User: What surface does this antibody Fv cover? Its target is a Terrabacteria group protein of the polyketide cyclase / dehydrase and lipid transport family.

Target: MYEFGESTVIRADLSAVWDTVTDVSAWPAWDPHEQQARLDGPFATGTTGWSKPRGGPATTWRLTEVVPRRRWASECDLPGGTLSGVTAYEPLDDRRIRCTKTIRVTGPLTPLFRFYFARRIRRDMLKTWAALETRSA

Starting design: VH: EVQLVESGAEVKKPGSSVKVSCKASGYIFLNYPLHWVRQAPGQGLEWMGGIFPILGLAYYAQKFQGRVTITADESTSTAYMELSSLRSEDTAVYYCARYSRSDDEPEEVWGQGTTVTVSS VL: QSALTQPASVSGSLGQSVTISCTGTSSYLGDDSFVSWYQQHPGKAPNLMIYETTRASGVSNRFSGSKSGNTASLTISGLQAEDEADYYCSSEVSFDNVVFGGGTKLTVL

Here is the predicted structure of the unmutated complex.
């Protein structure tokens, strides 16, 4: 098992941030790393989504936890393992939010993340949050 | 100690093919991508492509698409680069390189280079 | 001809600092790319010196890298005779799209 993540502070309204991130079909309009995305139901635990990121394969995933304006989690399969992520939003004051995303990888593809992809994914997290800040301002 | 040892120098005629080997030791071969870079005499570095051995996924620079084939043999911890339809401008030293881009320790290990001379 | 442009040569005196530039379009040097710097002595394979702003294992803190706009820079402080070499920038746009700059010969006077 390998775990990695990033954290940053953005200046945005928490409700606007939540509305932006839960509108999955709109992700390609603002998130520089998503080409296509859709959610097959409400933004709630158990709902299946699908997305095609830039630089990666199209993936079916499932929401595993949704706590409104606080966090959401998802999981998808890898050959012989799983890729899961938890995104959390902590309001620091009325204008600032701490965003944290933690990714956990299990199975035989773990070394690719540990020794190659994790650094790019962490950079991508920071860019997504910068775009989210702009979109939600 | 991590090492990449490449096959010996080759002299080839135009229109033929060359296959360079790169034998890895001192690390788990499947865990890291491996790239091929060439350098013509007196010239700069040119990226040719690479492979993720664990996926069997090879990828190529657009310039070489259709002429280069990159493969890996897990059982011998050896990567191969085959360049076909050779021309005189393919005369170069061909390097293999293993990448690591972990958060705290970016590193690369390079082979010693294989000189390929294409002459009529 | 290269997507990344470097000066053909730079020079500096022992103990001074030099900066080697690497310029290109936002496709190659924008926010989505990862820039590396390599040192190559004559007859030897290249050595990774800097990945983004992180020094490779064993590389002196005299070497630093930065990127601003469409320009990446390698700065070498406290020049030593052994620093005389060719230096290349490289951009990794994606795992299957990597390019090198044309190279810069550093002469230590």
């Amino acid at each position: 098992m390998y775990e990695f993540g990033e954290s940053t502070v953005i200046r945005a309204d928490l409700s606007a941030v939540w509305d932006t991130v839960t509108d999955v079909s709109a992700w390609p309009a603002w998130d520089p790393h998503e080409q296509q995305a859709r959610l097959d139901g409400p933004f709630a635990t158990g709902t299946t989504g699908w997305s095609k990121p830039r630089g990666g394969p199209a993936t079916t995933w499932r929401l595993t936890e949704v706590v409104p304006r606080r966090r959401w989690a998802s999981e998808c399969d890898l050959p012989g393992g799983t890729l899961s992520g938890v995104t959390a939003y902590e309001p620091l004051d009325d204008r600032r939010i701490r965003c944290t995303k933690t990714i956990r990888v299990t199975g035989p593809l773990t070394p690719l993340f540990r020794f190659y992809f994790a650094r790019r994914i962490r950079r991508d997290m920071l860019k997504t949050w910068a775009a989210l800040e702009t979109r939600s301002a | 100690e991590v090492q990449l040892v490449e096959s010996g120098a080759e002299v080839k005629k135009p229109g033929s093919s060359v296959k360079v080997s790169c034998k890895a030791s001192g690390y788990i071969f499947l865990n890291y991508p491996l790239h091929w870079v060439r350098q013509a005499p007196g010239q700069g570095l040119e990226w040719m492509g690479g492979i993720f051995p664990i996926l069997g996924l090879a990828y190529y620079a657009q310039k070489f698409q259709g002429r280069v084939t990159i493969t890996a043999d897990e059982s011998t911890s050896t990567a191969y680069m085959e360049l076909s339809s050779l021309r005189s401008e393919d005369t170069a030293v061909y390097y293999c390189a293993r990448y690591s881009r972990s958060d705290d320790e970016p590193e690369e290990v390079w082979g010693q280079g294989t000189t390929v001379t294409v002459s009529s | 001809q290269s997507a990344l442009t470097q000066p053909a040569s730079v020079s500096g005196s022992l103990g001074q600092s030099v900066t080697i530039s690497c310029t290109g379009t936002s496709s190659y040097l924008g926010d989505d790319s990862f820039v590396s710097w390599y040192q190559q002595h004559p007859g030897k394979a290249p050595n990774l010196m800097i990945y983004e702003t992180t020094r490779a294992s064993g590389v002196s803190n005299r070497f630093s890298g930065s990127k601003s706009g469409n320009t990446a820079s390698l700065t070498i402080s406290g020049l030593q005779a052994e620093d005389e070499a060719d230096y290349y920038c490289s951009s990794e746009v994606s795992f299957d799209n990597v390019v090198f700059g044309g190279g810069t010969k550093l002469t230590v006077l």

Model: It covers a mostly helical stretch, with a hydrophobic patch from L109 to F117 beside the basic R119, R120, R122, R123 and K127. All structures and outcomes here are computed predictions, untested by experiment. H: and L: mark the binder's heavy and light chains, target residues have no prefix, and numbering is sequential along each chain.

User: H:L55 rests on L109 and L112, the L:D31 backbone hydrogen-bonds to R123 and K127, and L:E52 salt-bridges R123. Is H:L55->F + L:D31->W + L:E52->D a gain or a loss?

Model: A large predicted loss, so the start remains the running best. No reliable pose emerges. Added bulk or poorer charge pairing could be responsible.

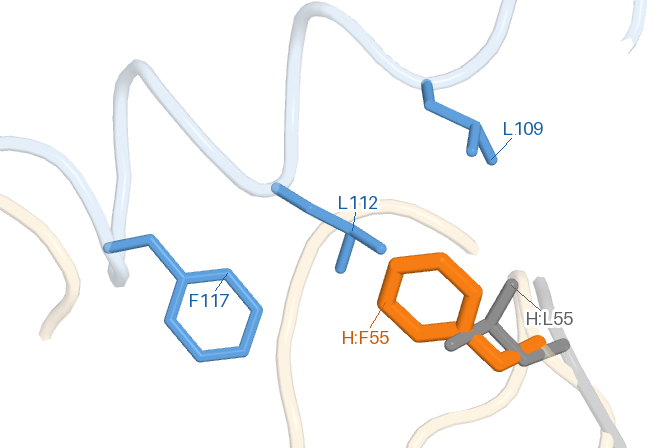
H:L55->F is overlaid on the earlier pose, old side chain gray and new orange, with target L109, L112 and F117 blue. Each close-up shows one of several predicted models, with close polar atoms joined by dashes; the text follows the consensus of the predictions, so the two can differ.

User: H:Y99 touches Y116, H:D103 salt-bridges R122, and L:G30 has no stable contact. Is H:Y99->Q + H:D103->E + L:G30->S bad news for binding?

Model: Yes, predicted binding suffers badly. The mutant cannot be placed with confidence, so lost aromatic packing against Y116 is only a guess at the cause.

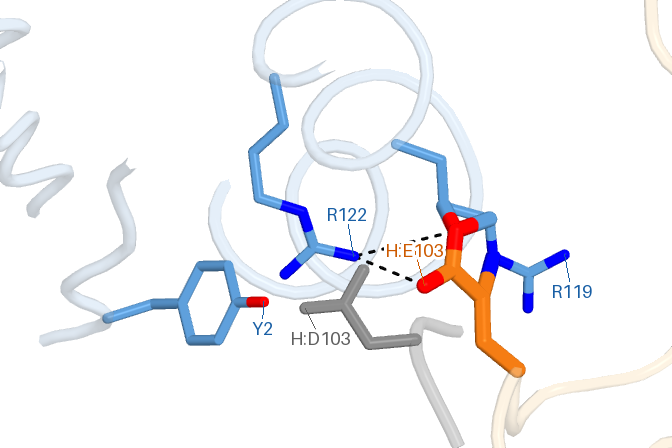
H:D103->E is shown with Y2, R119 and R122.

User: H:R101 contacts Y116 and bonds backbone to backbone with F115, which H:S102 also touches. L:D31 bonds to R123 and K127. Does H:R101->S + H:S102->P + L:D31->N compromise recognition?

Model: Yes, modelled recognition is compromised. H:S101 only grazes F115, H:P102 still lies against it, and L:N31 keeps just the R123 bond. Elsewhere, contacts form with F115 and R119, while others with L109, P111 and F117 disappear. Losing the backbone bond may unsettle CDR-H3.

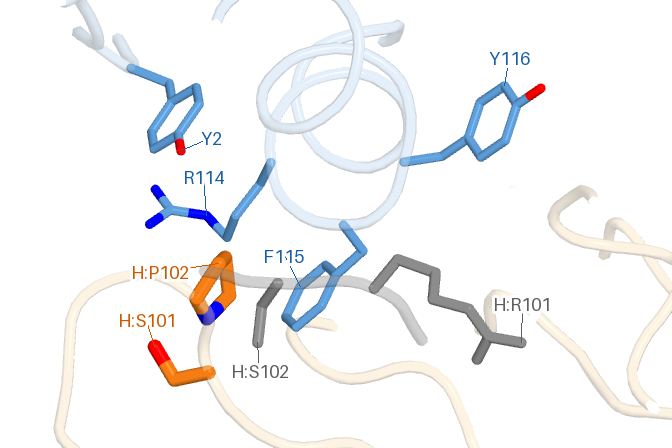
H:R101->S + H:S102->P is shown with Y2, R114, F115 and Y116.

User: H:N31 touches P111, the L:V93 backbone bonds to R120, and L:F95 brushes G55 and Y116. Is H:N31->F + L:V93->W + L:F95->T a gain or a loss?

Model: Seemingly neither; the prediction is a wash. H:F31 reaches both P111 and F115, L:W93 keeps the bond, and L:T95 skims Y116 and F117. The mutations are not kept.

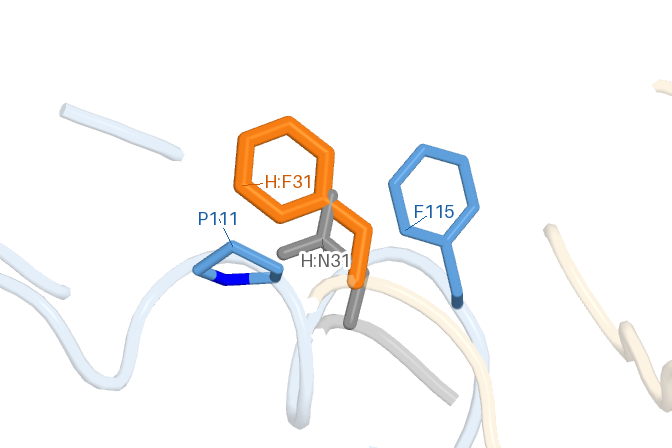
H:N31->F appears beside P111 and F115.

User: H:Y32 lies against F115, H:L55 against L109 and L112, and L:Y51 against R119. Is H:Y32->F + H:L55->Y + L:Y51->N bad news?

Model: Yes, binding is expected to suffer. Both heavy-chain positions keep their packing, H:Y55 hydrogen-bonds to the P108 backbone, and L:N51 to R119. However, H:I54 loses L112, so the new bonds may not repay the packing given up there and at R119.

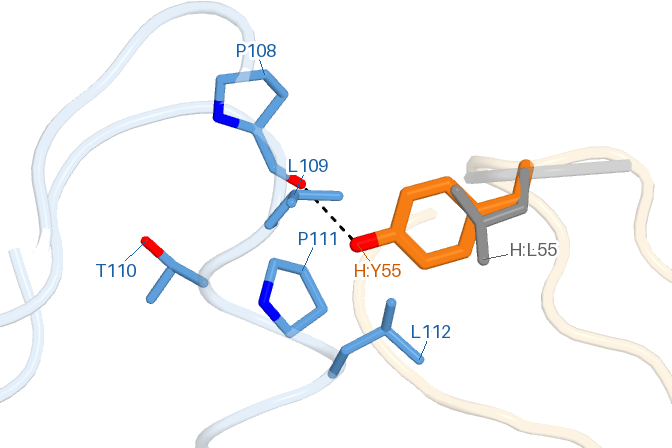
H:L55->Y appears with target residues P108 through L112, the old binder overlaid on the new pose.

User: H:D104 and L:Y28 have no lasting contacts, while L:V93 bonds to R120. Does H:D104->E + L:Y28->D + L:V93->L compromise recognition?

Model: No, predicted recognition improves, and this becomes the running best. H:E104 salt-bridges R114, plausibly because glutamate reaches one carbon farther. L:D28 makes no stable contact, L:L93 only grazes R120, and L:D32 and L:E92 lose their backbone bonds to it. The new bridge is a likely contributor, though no mutant isolates it.

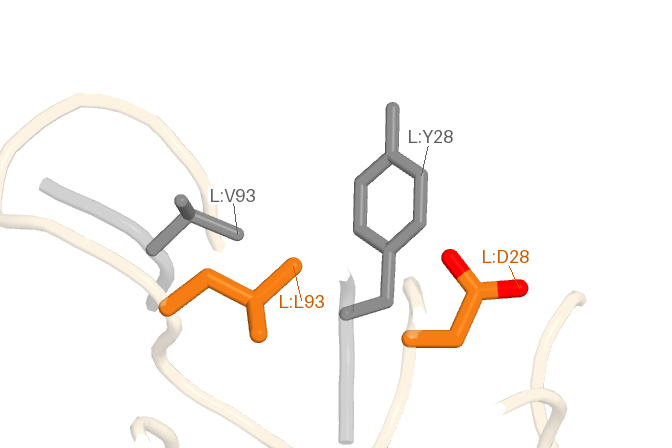
L:V93->L + L:Y28->D is shown with no target residue near enough to draw.

User: H:S102 sits against F115. Is H:S102->Q a gain or a loss?

Model: Neither, as computed, so serine stays. Glutamine also meets F115, and its extra length apparently adds little.

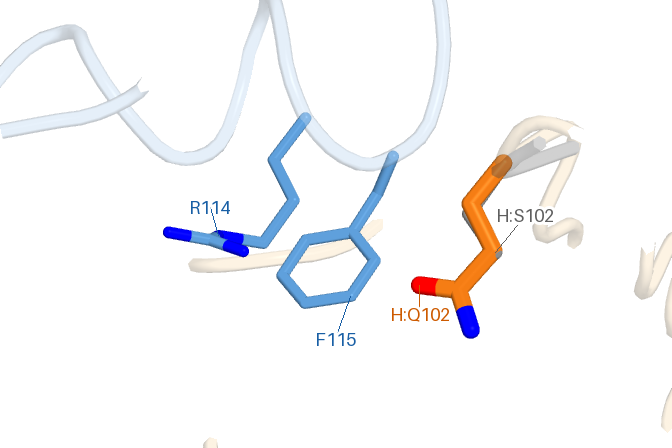
H:S102->Q is shown with R114 and F115.

User: H:N31 now touches P111 and F115, the L:S33 backbone bonds to R123, and L:L93 grazes R120. Is H:N31->S + L:S33->D + L:L93->D bad news?

Model: Yes, predicted binding suffers. L:D93 gains a backbone bond to R120, but L:D33 hardly reaches R123, and H:S31 only skims P111, L112 and F115. Extra negative charge seemingly cannot make up for the looser fit.

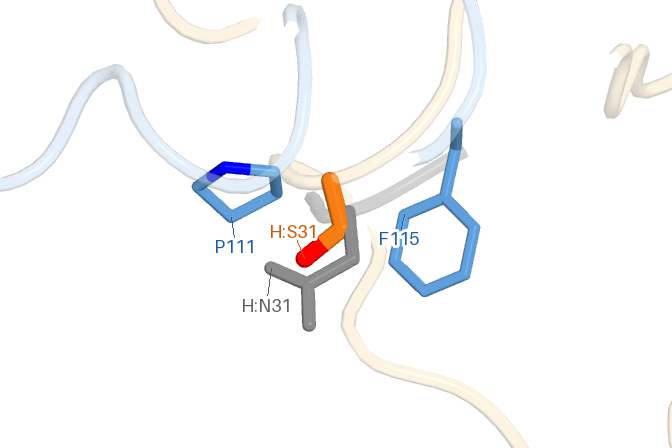
H:N31->S appears beside P111 and F115.

User: H:D103 salt-bridges R122, while R123 bonds to the L:D31 backbone and pairs with L:E52. Does H:D103->E + L:D31->N + L:E52->R compromise recognition?

Model: Yes, severely in the prediction, leaving no dependable pose. An arginine replacing the acidic partner of R123 could repel it, though the three effects cannot be separated.

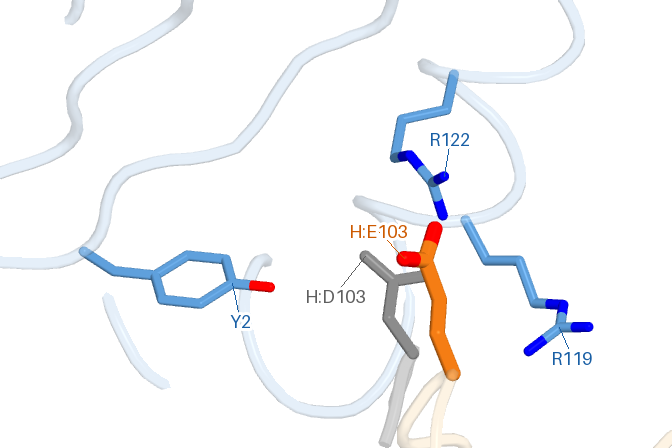
H:D103->E is overlaid on the earlier pose with Y2, R119 and R122.

User: L:S33 bonds to R123, L:F34 lies against R119, R120 and R123, and L:T54 hydrogen-bonds to R119. Is L:S33->Y + L:F34->Y + L:T54->A a gain or a loss?

Model: A large loss of predicted binding. The pose is too uncertain to read, but two tyrosines might crowd the arginines, and alanine lacks threonine's hydrogen-bonding hydroxyl.

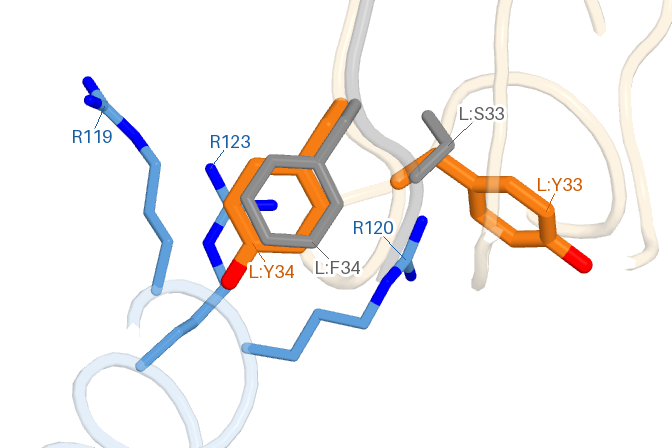
L:S33->Y + L:F34->Y is overlaid on the earlier pose with R119, R120 and R123.

User: L:L93 makes only glancing contact with R120. Is L:L93->F bad news?

Model: No, the prediction is neutral, and leucine stays. L:F93 forms a backbone bond to R120, with no evident benefit.

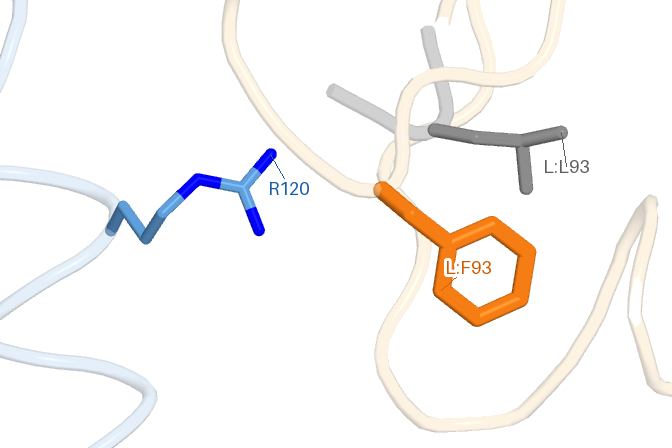
L:L93->F is shown with R120.

User: H:R101 engages F115 and Y116, H:D103 pairs with R122, and L:F95 now rests on Y116. Does H:R101->K + H:D103->E + L:F95->G compromise recognition?

Model: Yes, modelled recognition falls sharply, and no trustworthy pose results. Removing the ring and replacing the arginine together may leave Y116 poorly held.

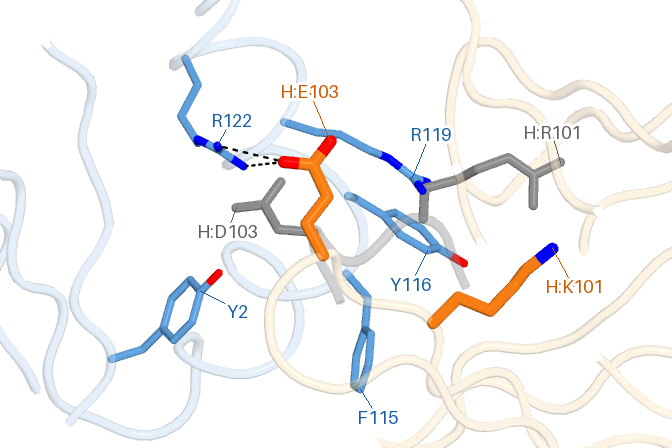
H:R101->K + H:D103->E appears with Y2, F115, Y116, R119 and R122.

User: H:P106, in CDR-H3, has no consistent target contact. Is H:P106->V a gain or a loss?

Model: A predicted gain, which joins the running best. Valine only brushes R119, but the H:R101 and H:S102 backbones now hydrogen-bond to that arginine. Meanwhile L:T54 loses its R119 bond, and H:D103 its packing against R122. Removing proline's constraint may let the loop settle around R119.

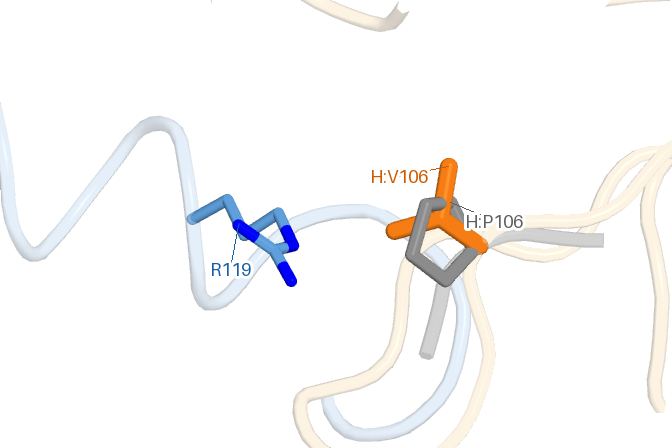
H:P106->V is shown with R119.

User: L:F34 now lies against R120 and R123. Is L:F34->M bad news?

Model: No, it is neutral for predicted binding, so phenylalanine stays. Methionine touches both arginines, suggesting that a nonpolar side chain can serve here without a ring.

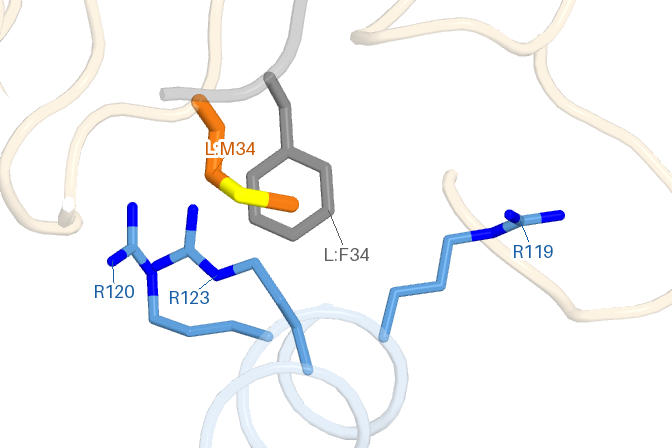
L:F34->M appears with R119, R120 and R123.

User: H:S100 brushes F115, H:D103 salt-bridges R122, and the L:L93 backbone now bonds to R120. Does H:S100->N + H:D103->E + L:L93->P compromise recognition?

Model: No, predicted recognition improves, making this the running best. H:N100 still brushes F115, L:P93 keeps the bond, and H:I54 gains P111. H:E103 trades the salt bridge for faint contacts with Y2, R114, R119 and R122. These contacts do not clearly explain the gain.

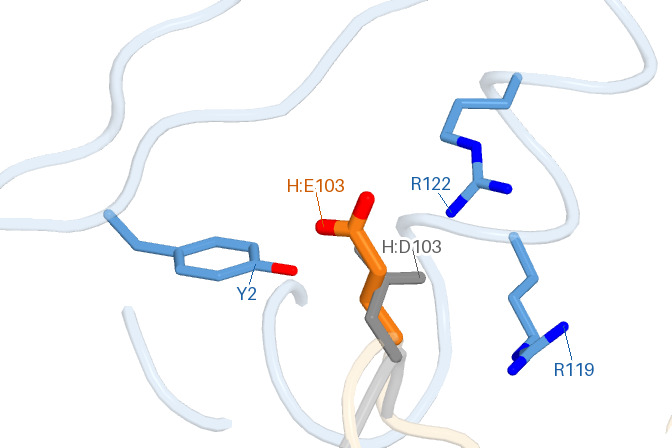
H:D103->E appears beside Y2, R119 and R122.

User: Which design is best overall?

Model: The one carrying H:S100->N + H:D103->E + H:D104->E + H:P106->V + L:Y28->D + L:V93->P. It is predicted to be far better than the start, with a confidently modelled interface.

Its sequence: VH: EVQLVESGAEVKKPGSSVKVSCKASGYIFLNYPLHWVRQAPGQGLEWMGGIFPILGLAYYAQKFQGRVTITADESTSTAYMELSSLRSEDTAVYYCARYNRSEEEVEEVWGQGTTVTVSS VL: QSALTQPASVSGSLGQSVTISCTGTSSDLGDDSFVSWYQQHPGKAPNLMIYETTRASGVSNRFSGSKSGNTASLTISGLQAEDEADYYCSSEPSFDNVVFGGGTKLTVL

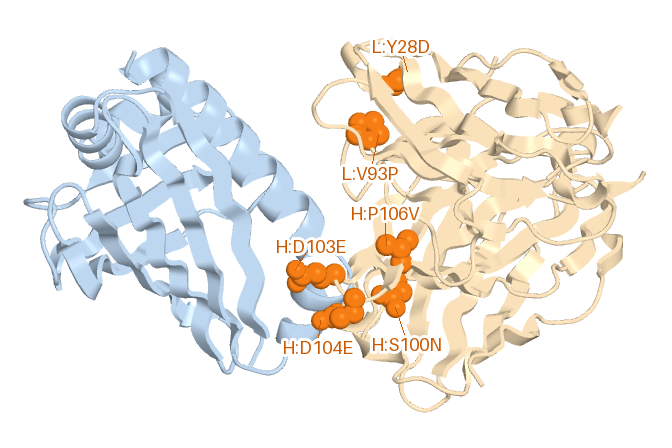
The whole final complex shows the target in pale blue, the binder in pale orange, and side chains that differ from the start as orange spheres.

User: What does this target want from a binder?

Model: The predictions favor nonpolar cover for the hydrophobic patch: aliphatic H:I54 and H:L55 on L109 and L112, and the rings of H:Y32, H:P33, H:F52 and L:F95 around F115, Y116 and F117. For the basic residues, they favor well-placed acids, pairing H:E104 with R114, L:E92 with R120, L:E52 with R123 and L:D32 with K127, alongside phenylalanine or methionine at L:34.

They also favor a CDR-H3 backbone that bonds to F115 and R119, with H:P106->V the only gain traced to a single mutation. L:93 accepts varied side chains, probably because it bonds through its backbone. The R122 salt bridge looks dispensable, since H:E103 appears in the best design as well as in three much poorer mutants.

Though the evidence comes from combined mutations, the predictions argue against aromatics at H:55, a positive charge at L:52, and replacing H:R101, L:D31 or L:S33.